Scientist: How does a small helical binder hold a site that mixes acidic and basic side chains with hydrophobic ones, many of them on loops? The target is a YkgJ family cysteine cluster protein from Chloroflexota, and the design is a 63-residue minibinder.

Target sequence: MTSPDETGQSAANLLCKACGLCCSGHLFIWVKLRPAELDPAQALGMQVYRSDPSQRGFNQPCPLWLGQCTIYTSKNYPHACRAYKCKLLKEVIAEKTTLPDSLTAIEQTKNMIRELEPLLPALPNPNFRERLVARIERPQDFAEMQASAAEFGQKAAALLDVYEKIFGVNDLLEKP

Starting binder: SILELVKKAKFKTDEDVRELRRLLREKRDILKFDIDDEDNPDVRDFKEAKKLFLKMLKEYRAQ

Modelled complex:
């Protein structure tokens, strides 16, 4: 019998290749890099921020996510990307849910995201999570979007619930 | 520490709430790989800060 880590890596490969929500900037906004990872990541094409020791890393959406992670097998694949396991992945590894059910949940989440995308403000930072939070927290800054406010509120609340319950991500927001 | 920042905060406007929430999210994003490590004092500090923030927010909204 192989170790749980080997099984988790196989499930991690399948789940994360299909998912992409972290890499595409839907769950988080940036990835922390170790100091030794900065030059290799820049050589791979990432825009690396170096000056603040607490914020060394790169912003999401990751430029190397092209519908799948194009560096997944690279020896320079960042430690944080390899090590991070969202709640859904942890539950598949623990056999609390199945891989097929998890892939279905990912597709349903992606459909919710696609429906929300036209309801999000255009911001200098294109990150989906940043745009979502901005409209939730500062609706008066987007008064020109008031016609969609009820639809946005309903769909945003549903997505935040999925983020917390399925993926274990909580932005500390009150649901609209 | 983030807990000390939350303890000192006063919510006079919604902007005060948004700024503290932003700082908490930044700390969570730094700690996300360590969040299950209850022996890490930064993780314990963050979890207490989150609890206090949510309590303060509930009280602020009740006014």
């Amino acid at each position: 019998m192989t170790s749980p880590d080997e099984t988790g890596q196989s499930a991690a490969n399948l789940l994360c290749k299909a998912c992409g929500l972290c890499c595409s900037g839907h769950l988080f906004i940036w990835v922390k890099l170790r100091p030794a990872e900065l030059d290799p990541a820049q050589a791979l094409g990432m825009q690396v921020y170096r000056s603040d020791p607490s914020q060394r890393g790169f912003n999401q959406p990751c430029p190397l996510w092209l519908g799948q992670c194009t560096i997944y097998t690279s020896k320079n694949y960042p430690h944080a990307c390899r090590a991070y396991k969202c709640k859904l992945l942890k539950e598949v590894i623990a056999e609390k849910t199945t891989l097929p059910d998890s892939l279905t949940a990912i597709e349903q989440t992606k459909n919710m995201i696609r429906e929300l995308e036209p309801l999000l403000p255009a911001l200098p930072n294109p990150n989906f999570r940043e745009r979502l939070v901005a409209r939730i927290e500062r609706p008066q800054d987007f008064a020109e979007m008031q016609a969609s406010a009820a639809e946005f509120g309903q769909k945003a609340a549903a997505l935040l619930d999925v983020y917390e319950k399925i993926f274990g991500v909580n932005d500390l927001l009150e649901k609209p | 520490s983030i807990l000390e920042l939350v303890k000192k905060a006063k919510f006079k406007t919604d902007e005060d709430v948004r700024e503290l929430r932003r700082l908490l999210r930044e700390k969570r994003d730094i700690l996300k790989f360590d969040i299950d490590d209850e022996d890490n004092p930064d993780v314990r500090d963050f979890k207490e800060a989150k609890k206090l923030f949510l309590k303060m927010l509930k009280e602020y909204r009740a006014q």

Colleague: It has to pair charges while covering nonpolar surface. From the binder's second helix, Arg21 and Arg25 form salt bridges with target Glu137, Arg28 with target Asp171, and Asp29 with target Arg129. The third helix lies against target Leu172 and Glu174. All structures and outcomes here are computed predictions, untested by experiment. Each mutant is built on and compared with the reference, the best design so far, initially the starting binder.

Scientist: Is p.Arg21Pro likely to hurt the interaction with the target?

Colleague: Yes, it is predicted to hurt. Binder Arg21 pairs with target Glu137, hydrogen-bonds to the backbone of Leu172, and rests against Leu172 and Leu173. The mutant has no reliable placement on the target. Proline offers neither the charge nor the hydrogen bond, and may also disturb the second helix.

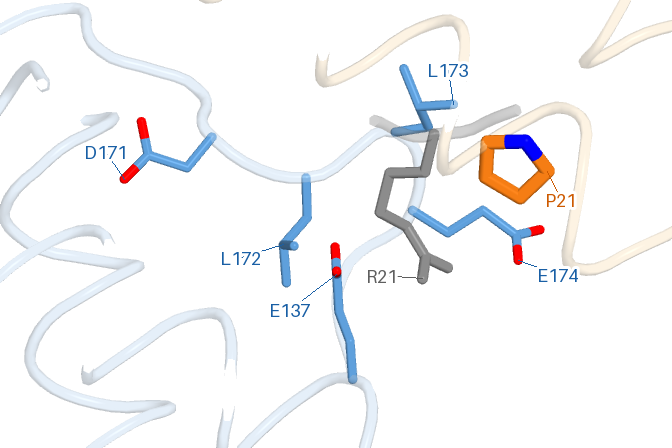
The p.Arg21Pro site, with the old side chain gray, the new one orange, and target residues including Glu137 and Leu172 blue. In every panel, a dashed line is a polar contact in that particular model; only those that persist from model to model count as bonds in the text.

Scientist: Should p.Arg18Pro bind worse than the reference?

Colleague: Yes, predicted binding is worse. Binder Arg18, a turn earlier in that helix, touches target Glu137 and Arg138 and hydrogen-bonds to the Glu137 backbone. With proline the docking is uncertain, plausibly because a residue lacking a backbone NH interrupts the helix.

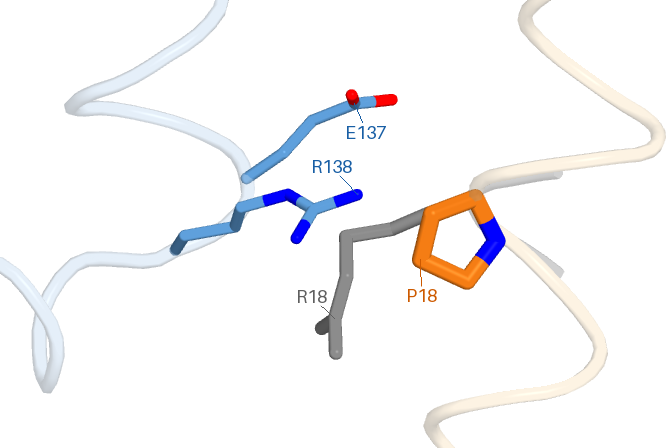
The p.Arg18Pro mutant laid onto the reference pose, beside target Glu137 and Arg138.

Scientist: Suppose I say p.Lys50Phe would impair recognition of the target. True?

Colleague: True, recognition is expected to suffer. Binder Lys50, in the third helix, lies against target Leu172. A ring might seem a good partner for leucine, but no dependable complex emerges. Perhaps the slender, flexible lysine fits where a rigid ring cannot.

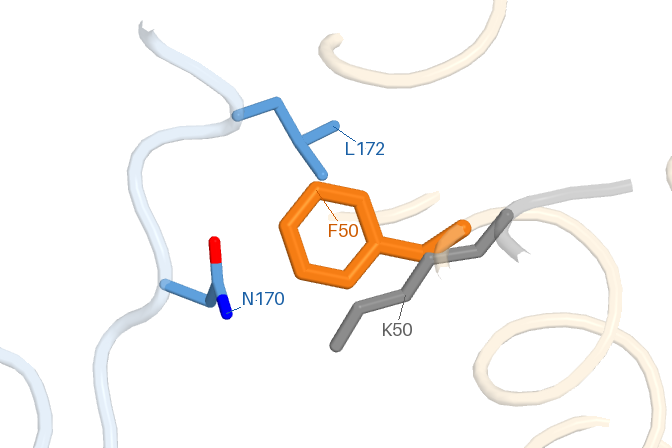
The p.Lys50Phe replacement near target Asn170 and Leu172.

Scientist: Is p.Arg21Asp likely to harm the interaction?

Colleague: Yes, the predicted harm is large. The arginine's salt bridge to target Glu137 is no longer possible, and the binding arrangement is unresolved. A short acidic side chain would probably be repelled here and fall short of target Leu172 and Leu173.

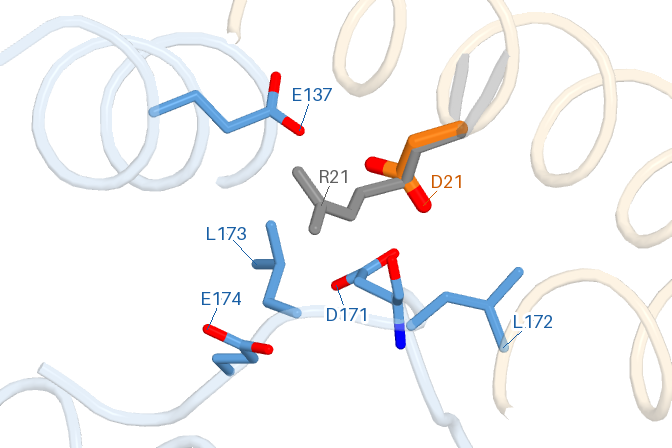
The p.Arg21Asp mutant laid onto the reference pose, with target Glu137, Asp171 and Glu174.

Scientist: Would p.Arg21His bind less well than the reference?

Colleague: Yes, it is modelled as worse, with no trustworthy bound position. Histidine can donate hydrogen bonds, but it is shorter than arginine and mostly neutral, so it probably cannot link target Glu137 with the Leu172 backbone.

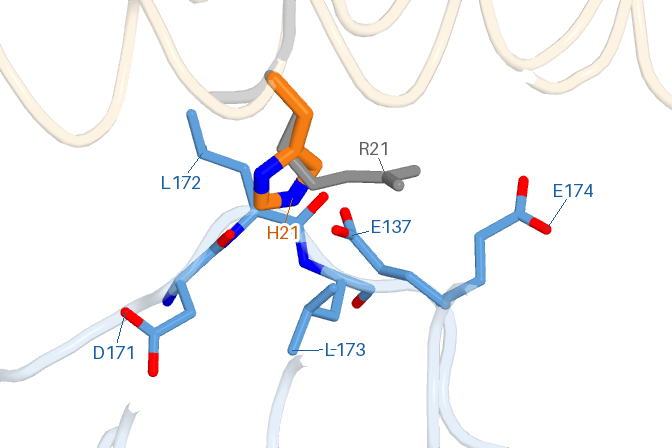
The p.Arg21His mutant superimposed on the reference pose, near target Glu137 and Leu172.

Scientist: True or false: p.Asp36Ile would impair recognition?

Colleague: False; predicted recognition stays about level. Binder Asp36, in a loop, pairs with target Lys90, whereas isoleucine meets target Phe28 and the binder shifts. Binder Leu24 gains contact with target Leu173, and binder Arg28 gains a salt bridge to Glu137 and packing against Asp171. Binder Arg18 stops packing against target Glu137 and Arg138. Gains and losses seem to cancel, and Asp36 stays.

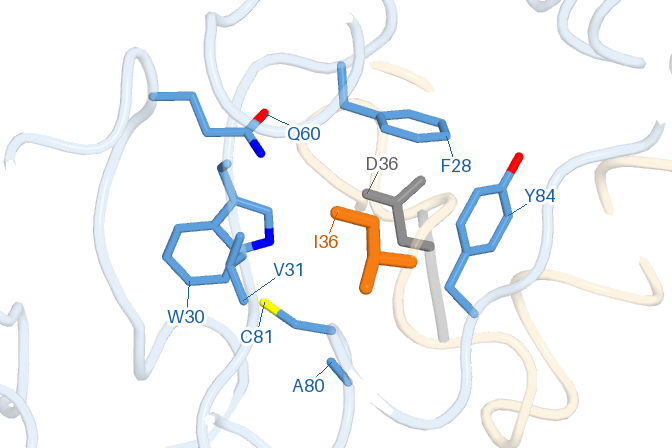
The p.Asp36Ile site with the old binder laid onto the new pose, near target Phe28, Trp30 and Tyr84.

Scientist: Is p.Lys50Tyr likely to weaken the interaction?

Colleague: Yes, it is predicted to. Where lysine meets target Leu172, tyrosine leaves the complex poorly defined. Adding a hydroxyl does not rescue the ring, which suggests that aromatic bulk is the difficulty for both replacements.

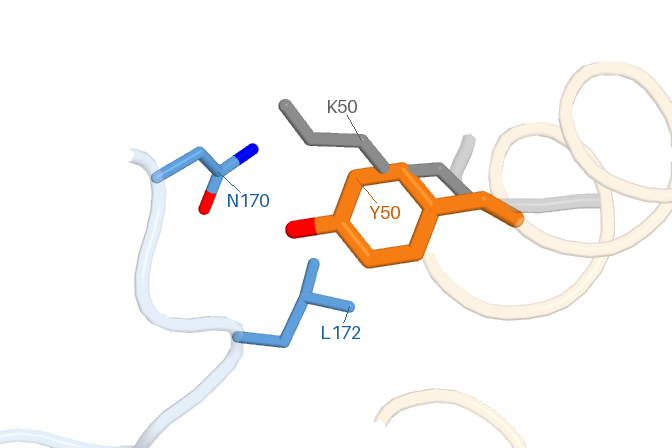
The p.Lys50Tyr replacement beside target Asn170 and Leu172.

Scientist: Should p.Asp29Tyr bind worse than the reference?

Colleague: Yes, weaker binding is expected. Binder Asp29, in the second helix, pairs with target Arg129, which also lies near binder Arg25 and Arg28. Its negative charge may make that cluster of positive charges tolerable. Neutral tyrosine cannot do this, and the mutant has no convincing placement.

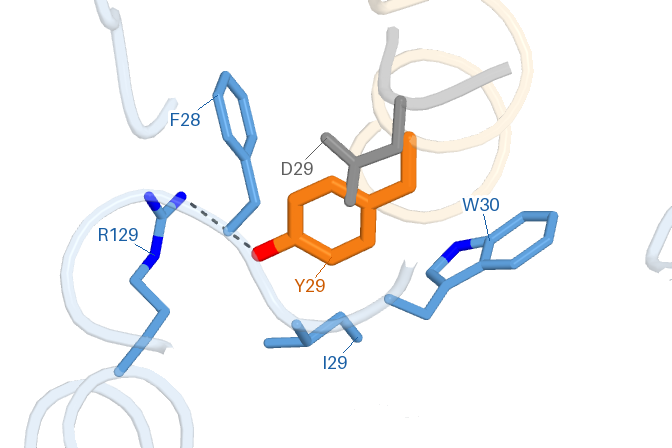
The p.Asp29Tyr replacement among target Phe28, Ile29, Trp30 and Arg129.

Scientist: Is it true that p.Arg61Lys would impair recognition?

Colleague: True, according to the prediction. Binder Arg61, late in the third helix, both leans on target Glu174 and forms a salt bridge with it. Lysine keeps the charge, yet the docking becomes uncertain. Arginine's reach and its broad guanidinium group may matter as well.

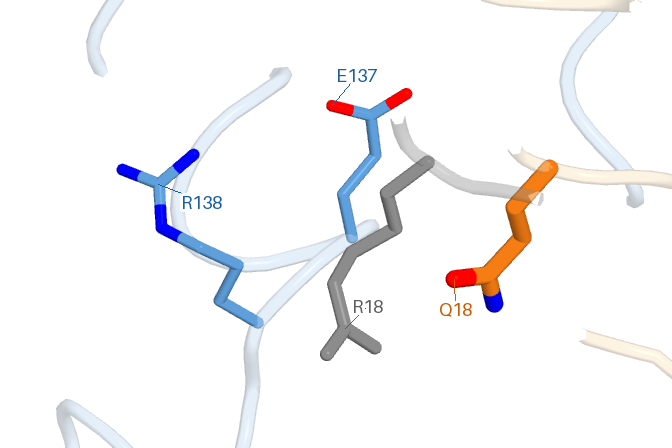
The p.Arg18Gln replacement beside target Glu137 and Arg138.

Scientist: Taking p.Arg18Gln, which comes just before p.Arg61Lys in the series, is that likely to hurt the interaction?

Colleague: Yes, it is predicted to hurt. Glutamine removes the positive charge that binder Arg18 holds near target Arg138, but gives no reliable complex. Relieving that repulsion is apparently insufficient, perhaps because a polar amide packs poorly here. Neither it nor p.Arg61Lys is carried forward.

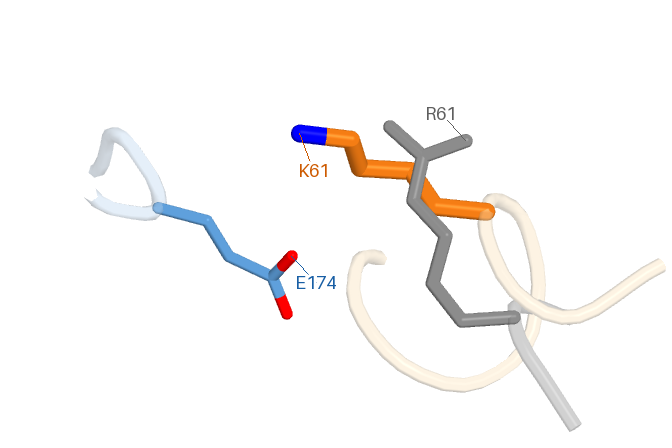
The p.Arg61Lys replacement beside target Glu174.

Scientist: Would p.Asp29Leu bind worse than the reference?

Colleague: Yes, far worse in the prediction. Leucine resembles aspartate in shape but cannot form the salt bridge with target Arg129, and the bound arrangement is unresolved. Together with tyrosine, this points to a need for the negative charge.

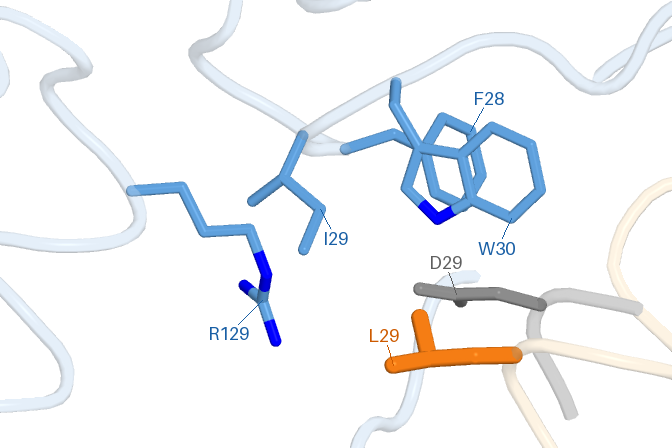
The p.Asp29Leu replacement near target Phe28, Ile29, Trp30 and Arg129.

Scientist: Suppose I claim p.Arg18Ile would impair recognition. True?

Colleague: Not true; recognition is predicted to improve, and this mutant becomes the reference. Isoleucine gives up the hydrogen bond to the target Glu137 backbone but still packs against Glu137 and Arg138, without placing a like charge beside the latter. Since glutamine and proline also remove that charge, the benefit probably depends on nonpolar packing from an intact helix.

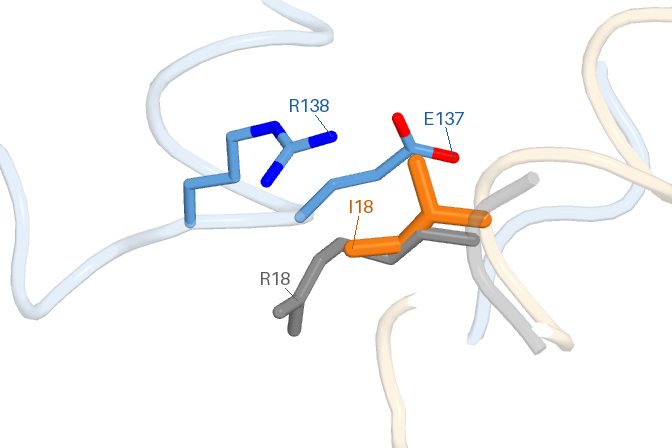
The p.Arg18Ile replacement with target Glu137 and Arg138.

Scientist: With Ile18 in place, is p.Lys32Ile likely to hurt the interaction?

Colleague: No, the modelled interaction is about the same. Binder Lys32, in the second helix, lies against target Phe28 and Tyr84 and hydrogen-bonds to the Trp30 backbone. Isoleucine keeps both aromatic neighbours but loses the bond, while binder Leu54 picks up target Leu172. Packing may be this position's main job. The reference keeps lysine.

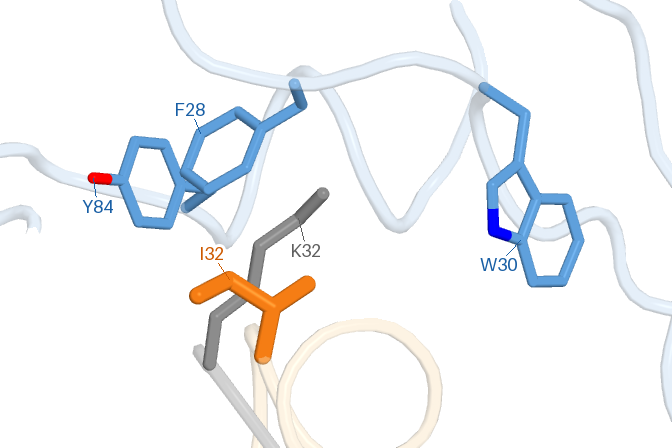
The binder's p.Lys32Ile replacement near target Phe28, Trp30 and Tyr84.

Scientist: Should p.Phe33Ala bind worse than the reference?

Colleague: No, it is predicted to bind better, and joins Ile18 in the reference. Binder Phe33, in the second helix, contacts target Ala80, Ala83 and Tyr84. Alanine retains the latter two, and binder Leu54 gains contact with target Leu172. The binder may settle a little differently, but the contacts do not clearly explain the gain.

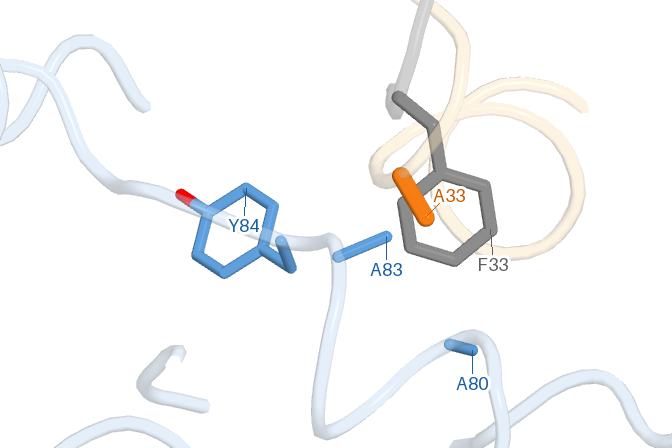
The p.Phe33Ala replacement facing target Ala80, Ala83 and Tyr84.

Scientist: True or false: p.Arg21Leu would impair recognition?

Colleague: True, and the predicted loss is large. In this reference, binder Arg21 forms salt bridges with both target Glu137 and Glu174, alongside its packing and its hydrogen bond to the Leu172 backbone. Leucine could supply only the packing, and the mutant finds no dependable position.

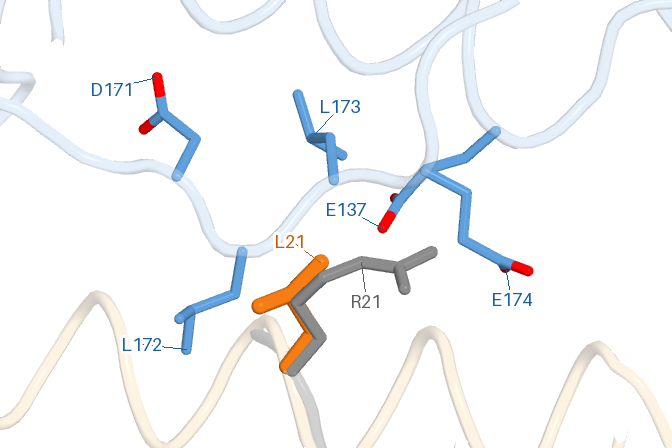
The p.Arg21Leu mutant laid onto the reference pose, with target Glu137, Leu172 and Glu174.

Scientist: Is p.Ala33Tyr likely to harm the interaction?

Colleague: No, it is expected to stay about the same, so alanine remains. Alanine touches target Ala83 and Tyr84, while tyrosine reaches Ala80, Tyr84 and the target's own Lys32. A large ring can therefore be accommodated, and size alone seems not to explain alanine's advantage over phenylalanine.

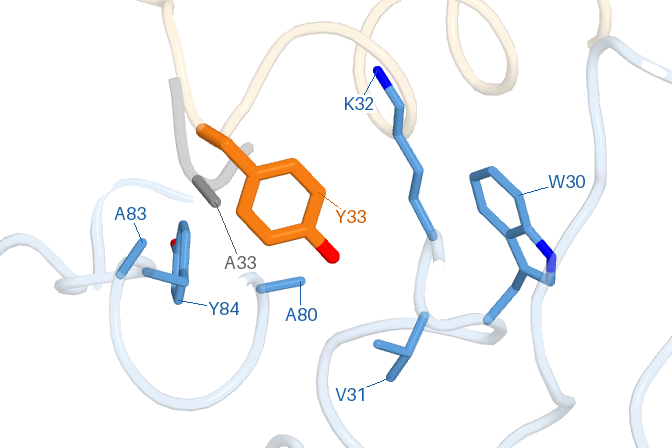
The p.Ala33Tyr replacement near target Lys32, Ala80, Ala83 and Tyr84.

Scientist: Would p.Leu54Val bind less well than the reference?

Colleague: No, predicted binding is about equal. Binder Leu54, in the third helix, rests on target Leu172, which the shorter valine only grazes. Binder Ala33 also loses touch with target Ala83 and Tyr84. These contacts appear to contribute little, and Leu54 stays.

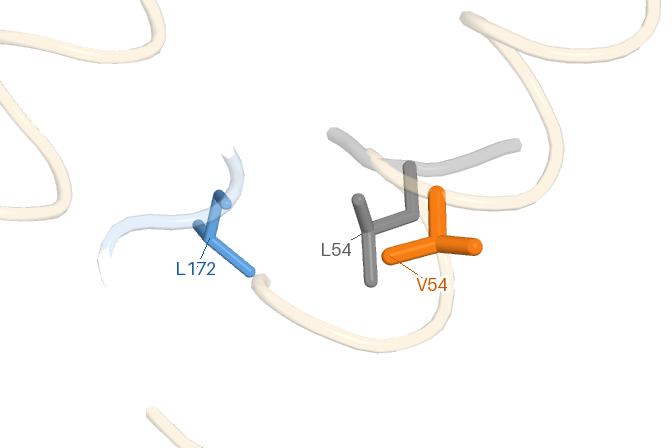
The p.Leu54Val replacement beside target Leu172.

Scientist: Is it true that p.Arg21Phe would impair recognition?

Colleague: True; modelled recognition is far worse, with no credible docking. Phenylalanine might suit target Leu172 and Leu173, but it cannot replace arginine's pairing with Glu137 and Glu174. Every replacement here is consistent with a need for a long, positively charged side chain.

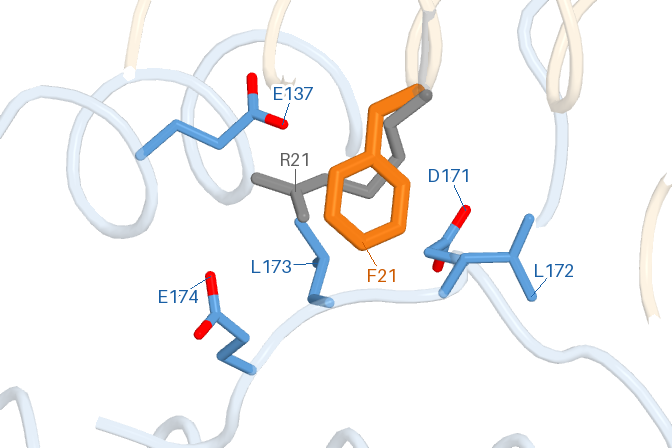
The p.Arg21Phe mutant superimposed on the reference pose, near target Glu137, Leu172, Leu173 and Glu174.

Scientist: Is p.Glu26Phe likely to hurt the interaction?

Colleague: No, it is predicted to help, and it is carried forward. Binder Glu26, in the second helix, hydrogen-bonds to target Gln55. Phenylalanine instead lies against Ile29, Trp30 and Gln55. Binder Arg25 gains contact with target Val133, while binder Arg21 loses its hydrogen bond to Leu172 and binder Ile30 leaves Trp30. Covering the target's hydrophobic patch plausibly outweighs those losses.

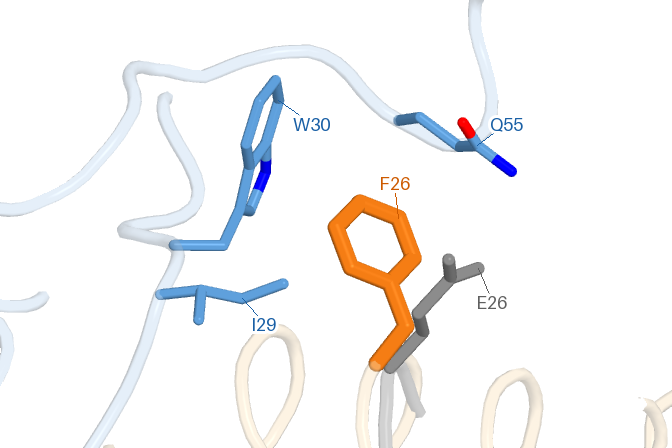
The p.Glu26Phe replacement with target Ile29, Trp30 and Gln55.

Scientist: Which design is best overall?

Colleague: The one carrying p.Arg18Ile/p.Glu26Phe/p.Phe33Ala. It is predicted to bind far better than the starting binder, and its interface is modelled with confidence.

Final binder: SILELVKKAKFKTDEDVIELRRLLRFKRDILKADIDDEDNPDVRDFKEAKKLFLKMLKEYRAQ

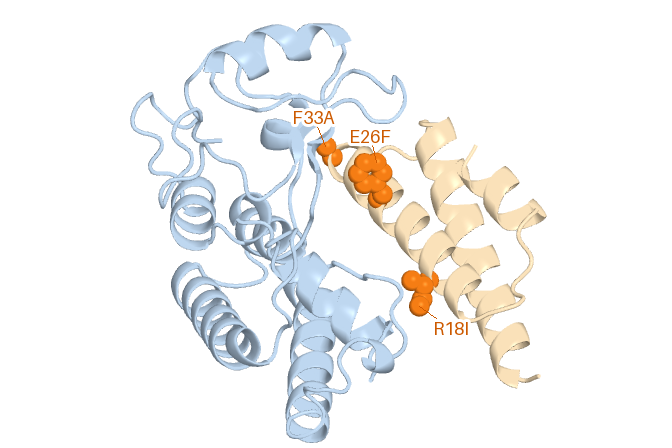
The whole final complex, with the target pale blue, the binder pale orange, and side chains that differ from the start as orange spheres.

Scientist: What does this target want from a binder?

Colleague: The predictions favor a second helix that combines matched charges with nonpolar packing. The clearest preferences are arginine at binder position 21, between target Glu137 and Glu174, and aspartate at 29, against target Arg129. Binder Glu15, Arg25 and Arg28 add salt bridges, though no mutant tests them. Position 18 does best with isoleucine against target Glu137 and Arg138, and position 26 with phenylalanine over target Ile29 and Trp30. On the third helix, the predictions favor flexible Lys50 beside target Leu172 and Arg61 beside target Glu174.

There is more freedom at binder positions 32, 36 and 54, and position 33 accepts alanine or tyrosine, with phenylalanine less favored. The changes to avoid are proline in the contacting helix, glutamine at 18, aromatic rings at 50, lysine at 61 and, above all, loss of the charge at 21 or 29.